Scientist: The target is a PRC-barrel domain-containing protein from candidate-phyla bacteria, and the binder is a nanobody.

Target sequence: MLQLSDFLVNRQVLSLRAGSPVAIAQQPIINPNNLTVEGFYCVELAEKKPLILLCQDIREILRDGFVVDDVERLVETNDLVRLKDVIELRFELIGKPVVTVDKEKVGKISDYAVETNTMSIQKLYAAQSILRNFTGGSLSIDRNQVQEITPRRIVISELLKGTPATAPTVA

Starting nanobody: QLQLVESGGGLVQAGGSLRLSCTASGSTSKMGWFRQGPGKEREFVAYIRVGYGSTYYADSVKGRFTISRDNAKNTLYLQMNSLKSEDTAVYYCAAIPYGTEDPTAVWGKGTRVTVSS

Folding the sequences together gives this model.
């Protein structure tokens, strides 16, 4: 199921053992090297403790939140080995400038869509203005168009032009 | 399926205040206000990310307008203070439905605001 980025913000973490919410997943941890969501920055409800939810520990994604076996599956940042390098990048996708391989400016990332079964970012949306974003004037960028991601910008190939990201399909 | 109903527009003297309301019939991920003045193109005014709560304003309204939302009523507000004649416009509510992959907004019919000298 493909979902826009706000689906991944401020979600409940639901414990099977407790039968109730135990944390809030505040925002996703994005790995720019493979365009995936690796986990979530969380705050535990009981003590307001900052924790990390790894995507591998999610049993099910419900409308109300992310299901885990137990709150003990949430980990402290200091206990991470692999994901620590991703967290240290402090990568932010929204607002990142987008250019073509010919260095033509496209706009800035206004949103993205995640396949929730894989936590893979499948589409990026770039817009030159907030109005263009809301009116369907955003450029839809498939993940396979992404050539390079740096701290300063995203470089894309030009595959097919003339179709806006959200243009209506008229039959 | 998502429907937006605006209210609160009217005639007001320069320097005055109005509050616009927009009630959504379903869940939204982003909501905002846009306006179109006489002889002008539609322009951005303010928007809010519903889940995160962050707000964004056009430079022309910063400090004068406040966007807010009542989650229980599923209602977006725009408090407009220190109104100027250049704020005269039809104000549109727009929202992106929650749970979509498509960032294209649904739009309300608009509410007219006229600021007199």
């Amino acid at each position: 199921m493909l979902q826009l980025s706000d689906f991944l913000v401020n979600r409940q973490v639901l414990s099977l053992r407790a039968g109730s919410p135990v944390a809030i997943a505040q925002q996703p941890i994005i790995n720019p090297n493979n365009l995936t969501v690796e986990g979530f920055y969380c705050v535990e409800l009981a003590e307001k403790k900052p924790l990390i939810l790894l995507c591998q520990d999610i049993r099910e994604i419900l409308r109300d939140g992310f299901v885990v076996d137990d709150v003990e599956r949430l980990v402290e940042t200091n206990d991470l080995v692999r994901l620590k390098d991703v967290i240290e990048l402090r990568f932010e996708l929204i607002g990142k400038p987008v250019v073509t391989v010919d260095k033509e400016k496209v706009g800035k990332i206004s949103d993205y869509a995640v396949e929730t079964n894989t936590m893979s970012i499948q589409k990026l949306y770039a817009a030159q203005s907030i109005l263009r974003n809301f009116t369907g004037g955003s450029l839809s960028i498939d993940r396979n168009q992404v050539q390079e991601i740096t701290p300063r910008r995203i470089v894309i190939s030009e595959l097919l032009k003339g179709t806006p990201a959200t243009a209506p399909t008229v039959a | 399926q998502l429907q937006l109903v605006e209210s609160g527009g009217g005639l007001v003297q320069a320097g005055g205040s109005l509050r616009l309301s927009c009630t959504a019939s379903g869940s939204t991920s982003k909501m905002g206000w846009f306006r179109q003045g006489p002889g002008k193109e539609r322009e951005f005014v303010a928007y809010i990310r519903v889940g995160y709560g962050s707000t964004y304003y056009a430079d022309s309204v910063k400090g004068r307008f406040t966007i807010s939302r009542d989650n229980a009523k599923n209602t977006l507000y725009l408090q407009m203070n220190s109104l100027k004649s250049e704020d005269t416009a039809v104000y549109y509510c727009a929202a992106i439905p929650y749970g979509t992959e498509d960032p294209t907004a649904v739009w309300g019919k608009g509410t007219r605001v006229t600021v007199s000298s």

Where do they meet?

Colleague: The target's site includes a hydrophobic helical patch of Ile130, Leu131 and Phe134, the stretch from Leu2 to Arg11, and the strand residues Asp111 and Tyr125. Numbering runs sequentially along each chain, not by an antibody scheme. All structures and binding effects here are computed rather than measured, so they may be mistaken.

Scientist: The binder's Ala105, late in CDR3, rests against target Phe134, and their backbones share a hydrogen bond. Does the Ala105Leu mutant lose affinity?

Colleague: Yes, predicted affinity is lost. Leucine touches target Phe134 and Thr135, but the pose shifts and the backbone bond disappears. The larger side chain probably prevents a close approach.

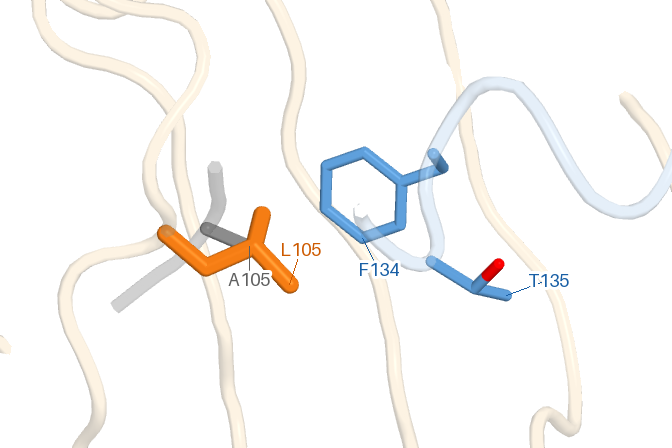
Ala105Leu beside target Phe134 and Thr135, with the old side chain gray, the new one orange and target residues blue. These views use one predicted model apiece and draw its polar contacts as dashes; the text counts only contacts that most of the models share.

Scientist: The binder's Tyr47, at the start of CDR2, lies against target Ile130 and Phe134. Suppose I claim Tyr47Val binds better than the incumbent, our best design so far. Do you agree?

Colleague: I disagree; it is predicted to bind far worse. No reliable bound arrangement emerges. Valine may be too short to cover that hydrophobic pair.

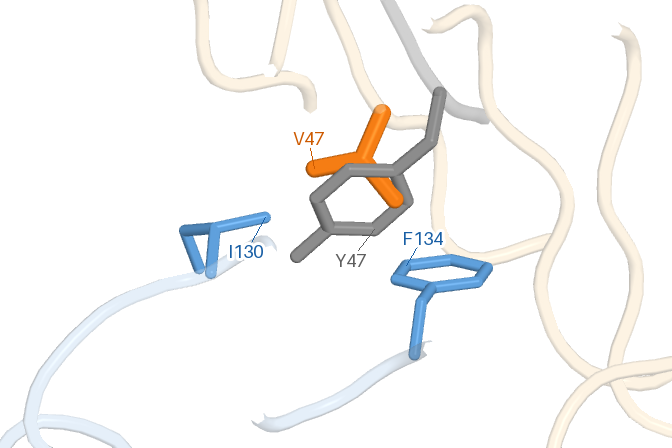
Tyr47Val with target Ile130 and Phe134.

Scientist: In the binder's CDR3, Tyr98 touches target Phe7 and hydrogen-bonds to Arg11, while Thr100 pairs backbones with target Leu4. Should Tyr98Trp+Thr100Leu be avoided?

Colleague: Yes, modelled binding drops. Tryptophan contacts target Phe7, Arg11 and Arg63, but leucine only grazes Leu4, and the backbone bonds at binder positions 100 and 105 are lost. Those losses may outweigh the added packing, though neither mutation can be blamed alone.

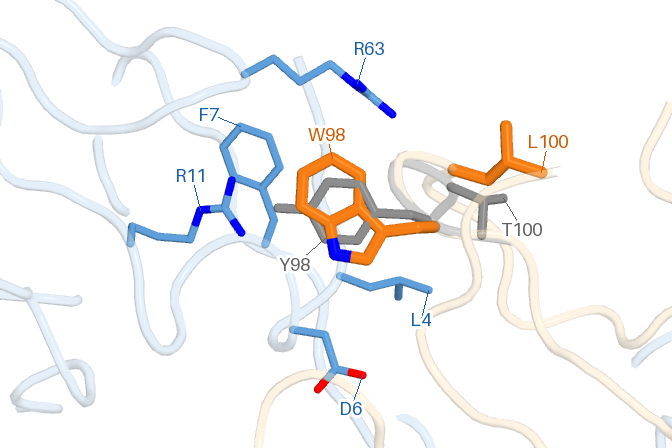
Tyr98Trp+Thr100Leu with target Leu4, Phe7, Arg11 and Arg63.

Scientist: The binder's Ser29, in CDR1, contacts target Asp6, and its Asp102, in CDR3, brushes target Leu4. Does Ser29Arg+Asp102Glu favour binding or disfavour it?

Colleague: It strongly disfavours it in the prediction, leaving no trustworthy pose. Arginine near an aspartate sounds attractive, but longer side chains may not fit, and the two effects cannot be separated.

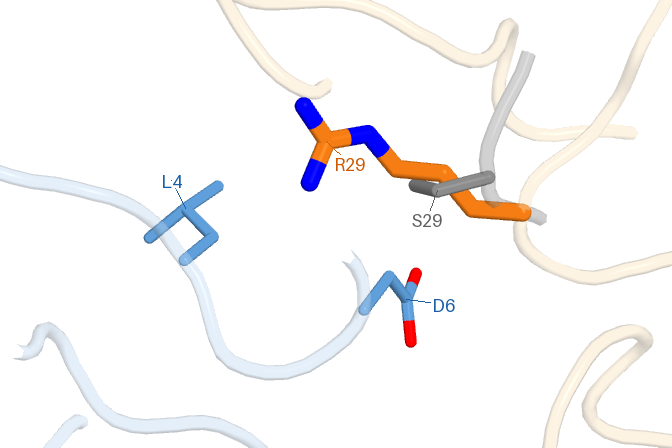
Ser29Arg with target Leu4 and Asp6.

Scientist: The binder's Tyr52, in CDR2, leans on target Val9. Say whether Tyr52Trp raises binding.

Colleague: It doesn't; predicted binding is about flat, so the starting design remains the incumbent. Tryptophan keeps target Val9 and adds Gln27, suggesting that either aromatic ring serves.

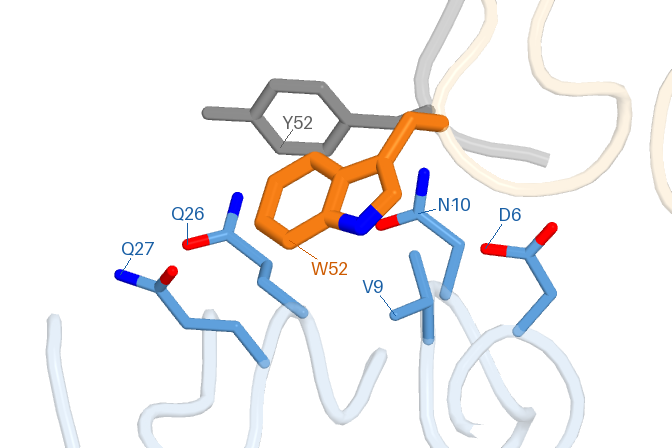
Tyr52Trp with target Asp6, Val9, Asn10 and Gln27.

Scientist: Return to the binder's Tyr98, with its contact to target Phe7 and hydrogen bond to Arg11. Does Tyr98Met make the binder less effective?

Colleague: No, it is predicted to be more effective, and this mutant becomes the incumbent. Methionine keeps target Phe7 and gives up the hydrogen bond. A flexible hydrophobic chain may fit more easily than a ring, though the contacts alone don't explain the gain.

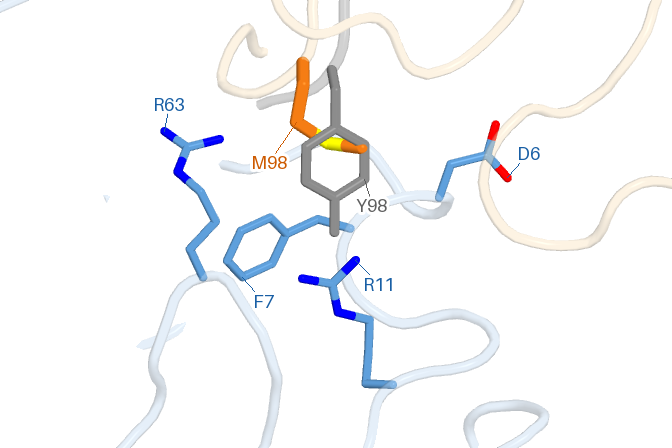
Tyr98Met with target Asp6, Phe7, Arg11 and Arg63.

Scientist: The binder's Ser27, in CDR1, has no lasting contact with the target. Does adding Ser27Ala cost affinity?

Colleague: No, computed affinity is preserved. Alanine makes no steady contact either, which probably explains the indifference. The incumbent keeps serine.

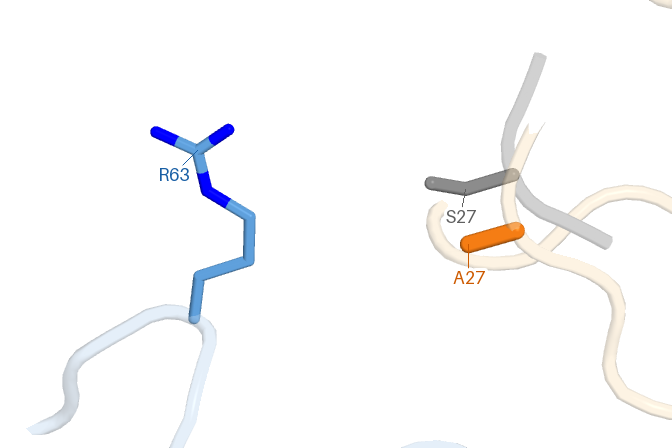
Ser27Ala with target Arg63.

Scientist: The binder's Thr100 still pairs backbones with target Leu4. My claim is that Thr100Asp binds better than the incumbent. Agree or disagree?

Colleague: Disagree; it is expected to bind worse. Aspartate only skims target Gln3 and Leu4, the backbone bond goes, and binder Thr104 leaves target Gly136. The mutant carrying leucine here also loses that bond, so threonine may help shape the loop.

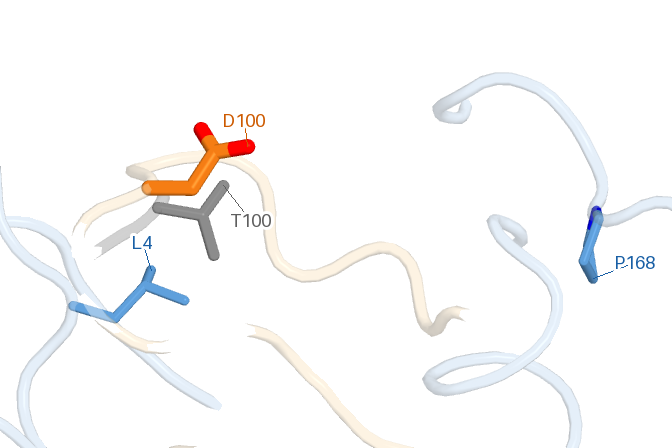
Thr100Asp with target Leu4 and Pro168.

Scientist: The binder's Asp102 makes only glancing contact with target Leu4 and Ala165. Should Asp102Asn be avoided?

Colleague: Yes, predicted binding drops. Asparagine still brushes target Leu4, and such faint contacts don't explain the result. Since the shapes are similar, the lost charge may matter.

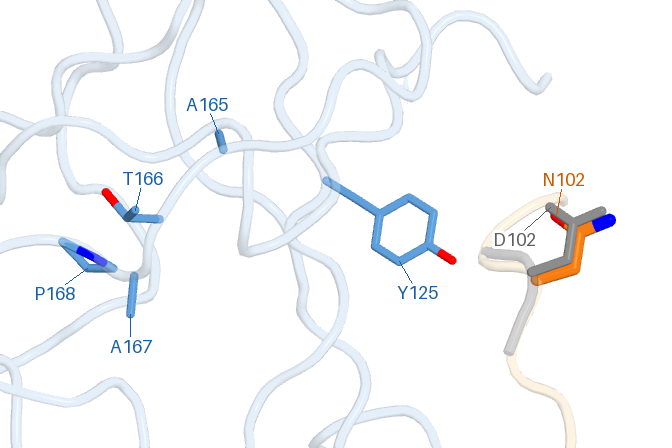
Asp102Asn with target Tyr125, Ala165 and Pro168.

Scientist: The binder's Ser29 sits against target Asp6, and its Tyr47 against target Ile130 and Phe134. Does Ser29Pro+Tyr47Gln favour binding or disfavour it?

Colleague: It heavily disfavours it, by prediction, and the complex cannot be placed with confidence. Proline could distort CDR1, or polar glutamine could suit the hydrophobic patch poorly; this pair doesn't tell us which.

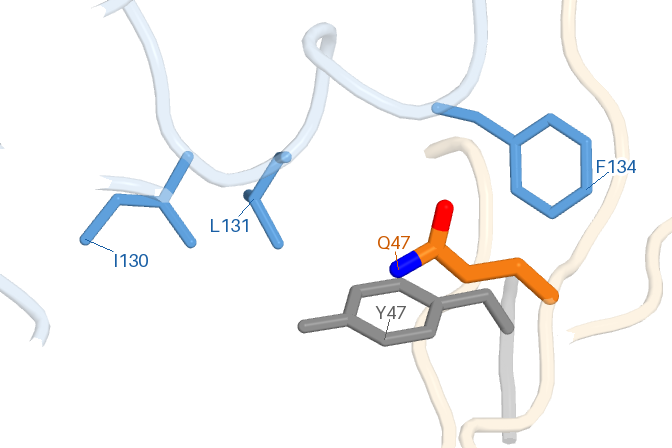
Tyr47Gln with target Ile130, Leu131 and Phe134.

Scientist: Take the binder's Tyr47 alone, then, spanning target Ile130 and Phe134. Say whether Tyr47Thr raises binding.

Colleague: It doesn't; it lowers predicted binding sharply. Threonine retains target Phe134 but loses Ile130. Together with the valine and glutamine mutants, that suggests the position needs the reach and broad face of a ring.

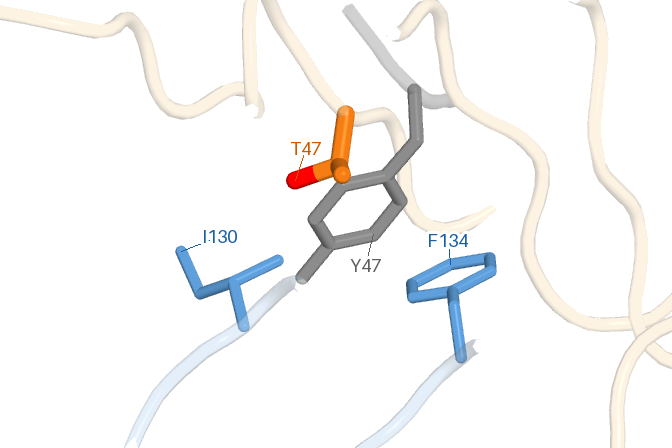
Tyr47Thr with target Ile130 and Phe134.

Scientist: The binder's Gly51, in CDR2, hydrogen-bonds through its backbone to target Asn10. Its Pro103, in CDR3, touches target Leu4, Tyr125 and Ala165. Does Gly51Arg+Pro103Gln render the binder less effective?

Colleague: No, more effective in the model, and both mutations join Tyr98Met in the incumbent. Arginine keeps the bond to target Asn10, adds one to the Phe7 backbone, and lies along Val9 and Arg11, despite the latter's like charge. Glutamine retains only target Leu4.

The pose shifts too. Binder Arg49 gains a salt bridge to target Asp111 and a bond to the Ser110 backbone, and binder Lys30 reaches target Phe134. Meanwhile, binder Phe34 and Phe44 lose target Leu131 and Ile130 respectively, and binder Thr100 loses its backbone bond. The new polar contacts may drive the gain, but neither mutation is isolated.

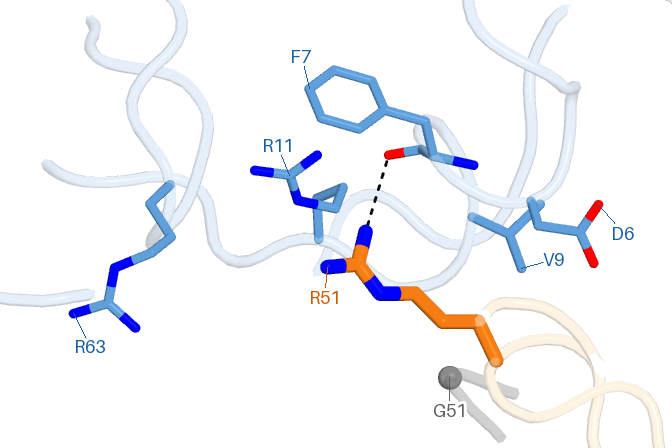
Gly51Arg with target Asp6, Phe7, Val9 and Arg11.

Scientist: The binder's Arg49 now forms salt bridges with target Asp6 and Asp111 and bonds to Ser110. Its Ile96, in CDR3, presses on target Phe134. Does the Arg49His+Ile96Tyr mutant lose affinity?

Colleague: Yes, the predicted loss is large, with no dependable pose. Histidine is shorter and mostly neutral, so it is unlikely to bridge both aspartates, while tyrosine may crowd target Phe134. Either could be responsible.

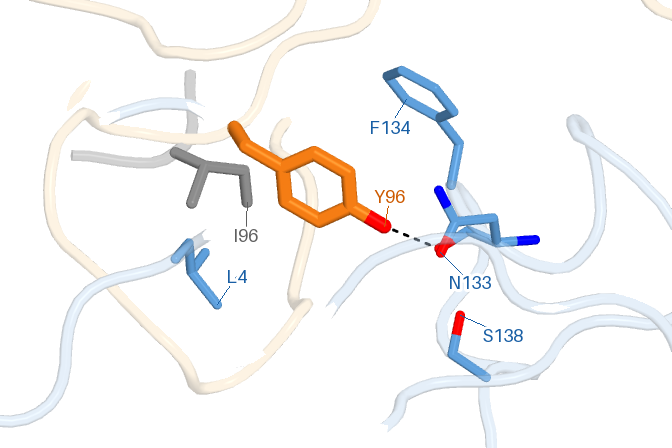
Ile96Tyr with target Leu4, Asn133, Phe134 and Ser138.

Scientist: In the incumbent, Tyr52 hydrogen-bonds to target Ser5 and covers Asp6 and Val9. I claim Tyr52Thr is the better binder. Do you agree?

Colleague: I disagree; its computed binding is far worse, and no convincing complex forms. Since tryptophan is tolerated in the starting design, a large ring probably matters more than simply having a hydroxyl.

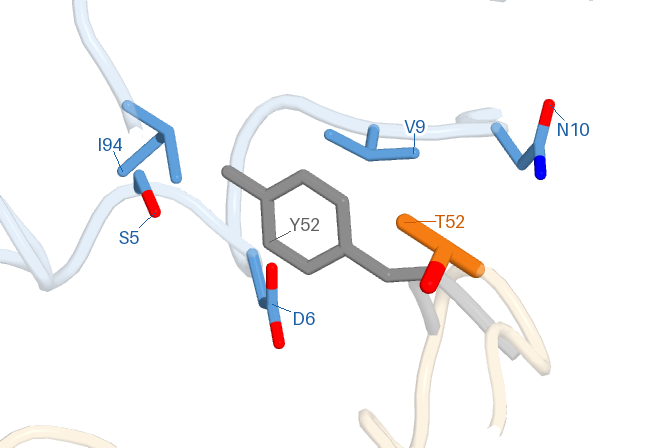
Tyr52Thr with target Ser5, Asp6, Val9 and Ile94.

Scientist: The binder's Gln103 touches just target Leu4. Should Gln103Phe be avoided?

Colleague: No, it boosts predicted binding and is carried forward. Phenylalanine lies against target Leu4, Asp111 and Tyr125. As the pose shifts, binder Phe34 and Phe44 regain target Leu131 and Ile130, and binder Lys30 hydrogen-bonds to target Asn133. Binder Arg51, Met98 and Gly99 lose contacts with target Phe7, Asp6 and Gln3 respectively. The ring probably fills a largely hydrophobic space that glutamine leaves open.

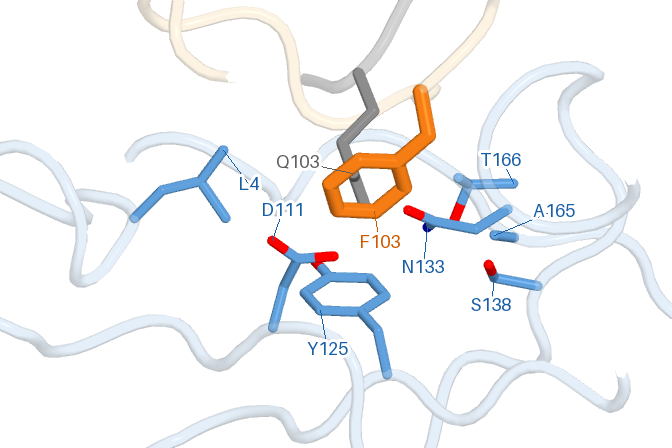
Gln103Phe with target Leu4, Asp111, Tyr125 and Asn133.

Scientist: Which design comes out best overall?

Colleague: The one carrying Gly51Arg+Tyr98Met+Pro103Phe relative to the start. It is predicted to bind far better, with a confidently modelled interface.

Final nanobody: QLQLVESGGGLVQAGGSLRLSCTASGSTSKMGWFRQGPGKEREFVAYIRVRYGSTYYADSVKGRFTISRDNAKNTLYLQMNSLKSEDTAVYYCAAIPMGTEDFTAVWGKGTRVTVSS

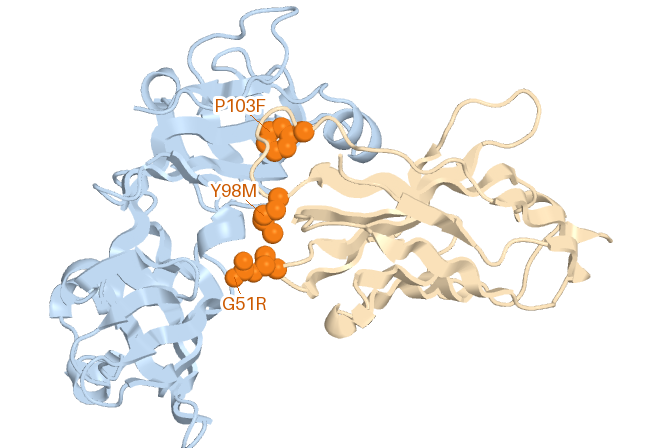
The final complex, with the target pale blue, the binder pale orange and side chains that differ from the start as orange spheres.

Scientist: So what does this target want from a binder?

Colleague: The predictions favour a hydrophobic cradle for target Ile130, Leu131 and Phe134, built from binder Phe34, Phe44, Tyr47, Ala94, Ile96, Ala105 and Trp107. Position 47 appears to need a ring, and 105 a small side chain that permits its backbone bond.

They also favour positive charge at binder Lys30 and Arg49, both facing target Asp111, with the arginine reaching Asp6 as well. An aromatic at binder 52 suits target Val9, and phenylalanine at 103 suits target Leu4 and Tyr125. Methionine is preferred at binder 98, although it has no steady contact in the final complex, and arginine at 51 is supported only as part of a pair.

They argue against shrinking binder Tyr47 or Tyr52, enlarging Ala105, putting aspartate at 100 or neutralising Asp102, and against the pairs Ser29Arg+Asp102Glu and Arg49His+Ile96Tyr. Extra bulk seems to pay only where there is room for it.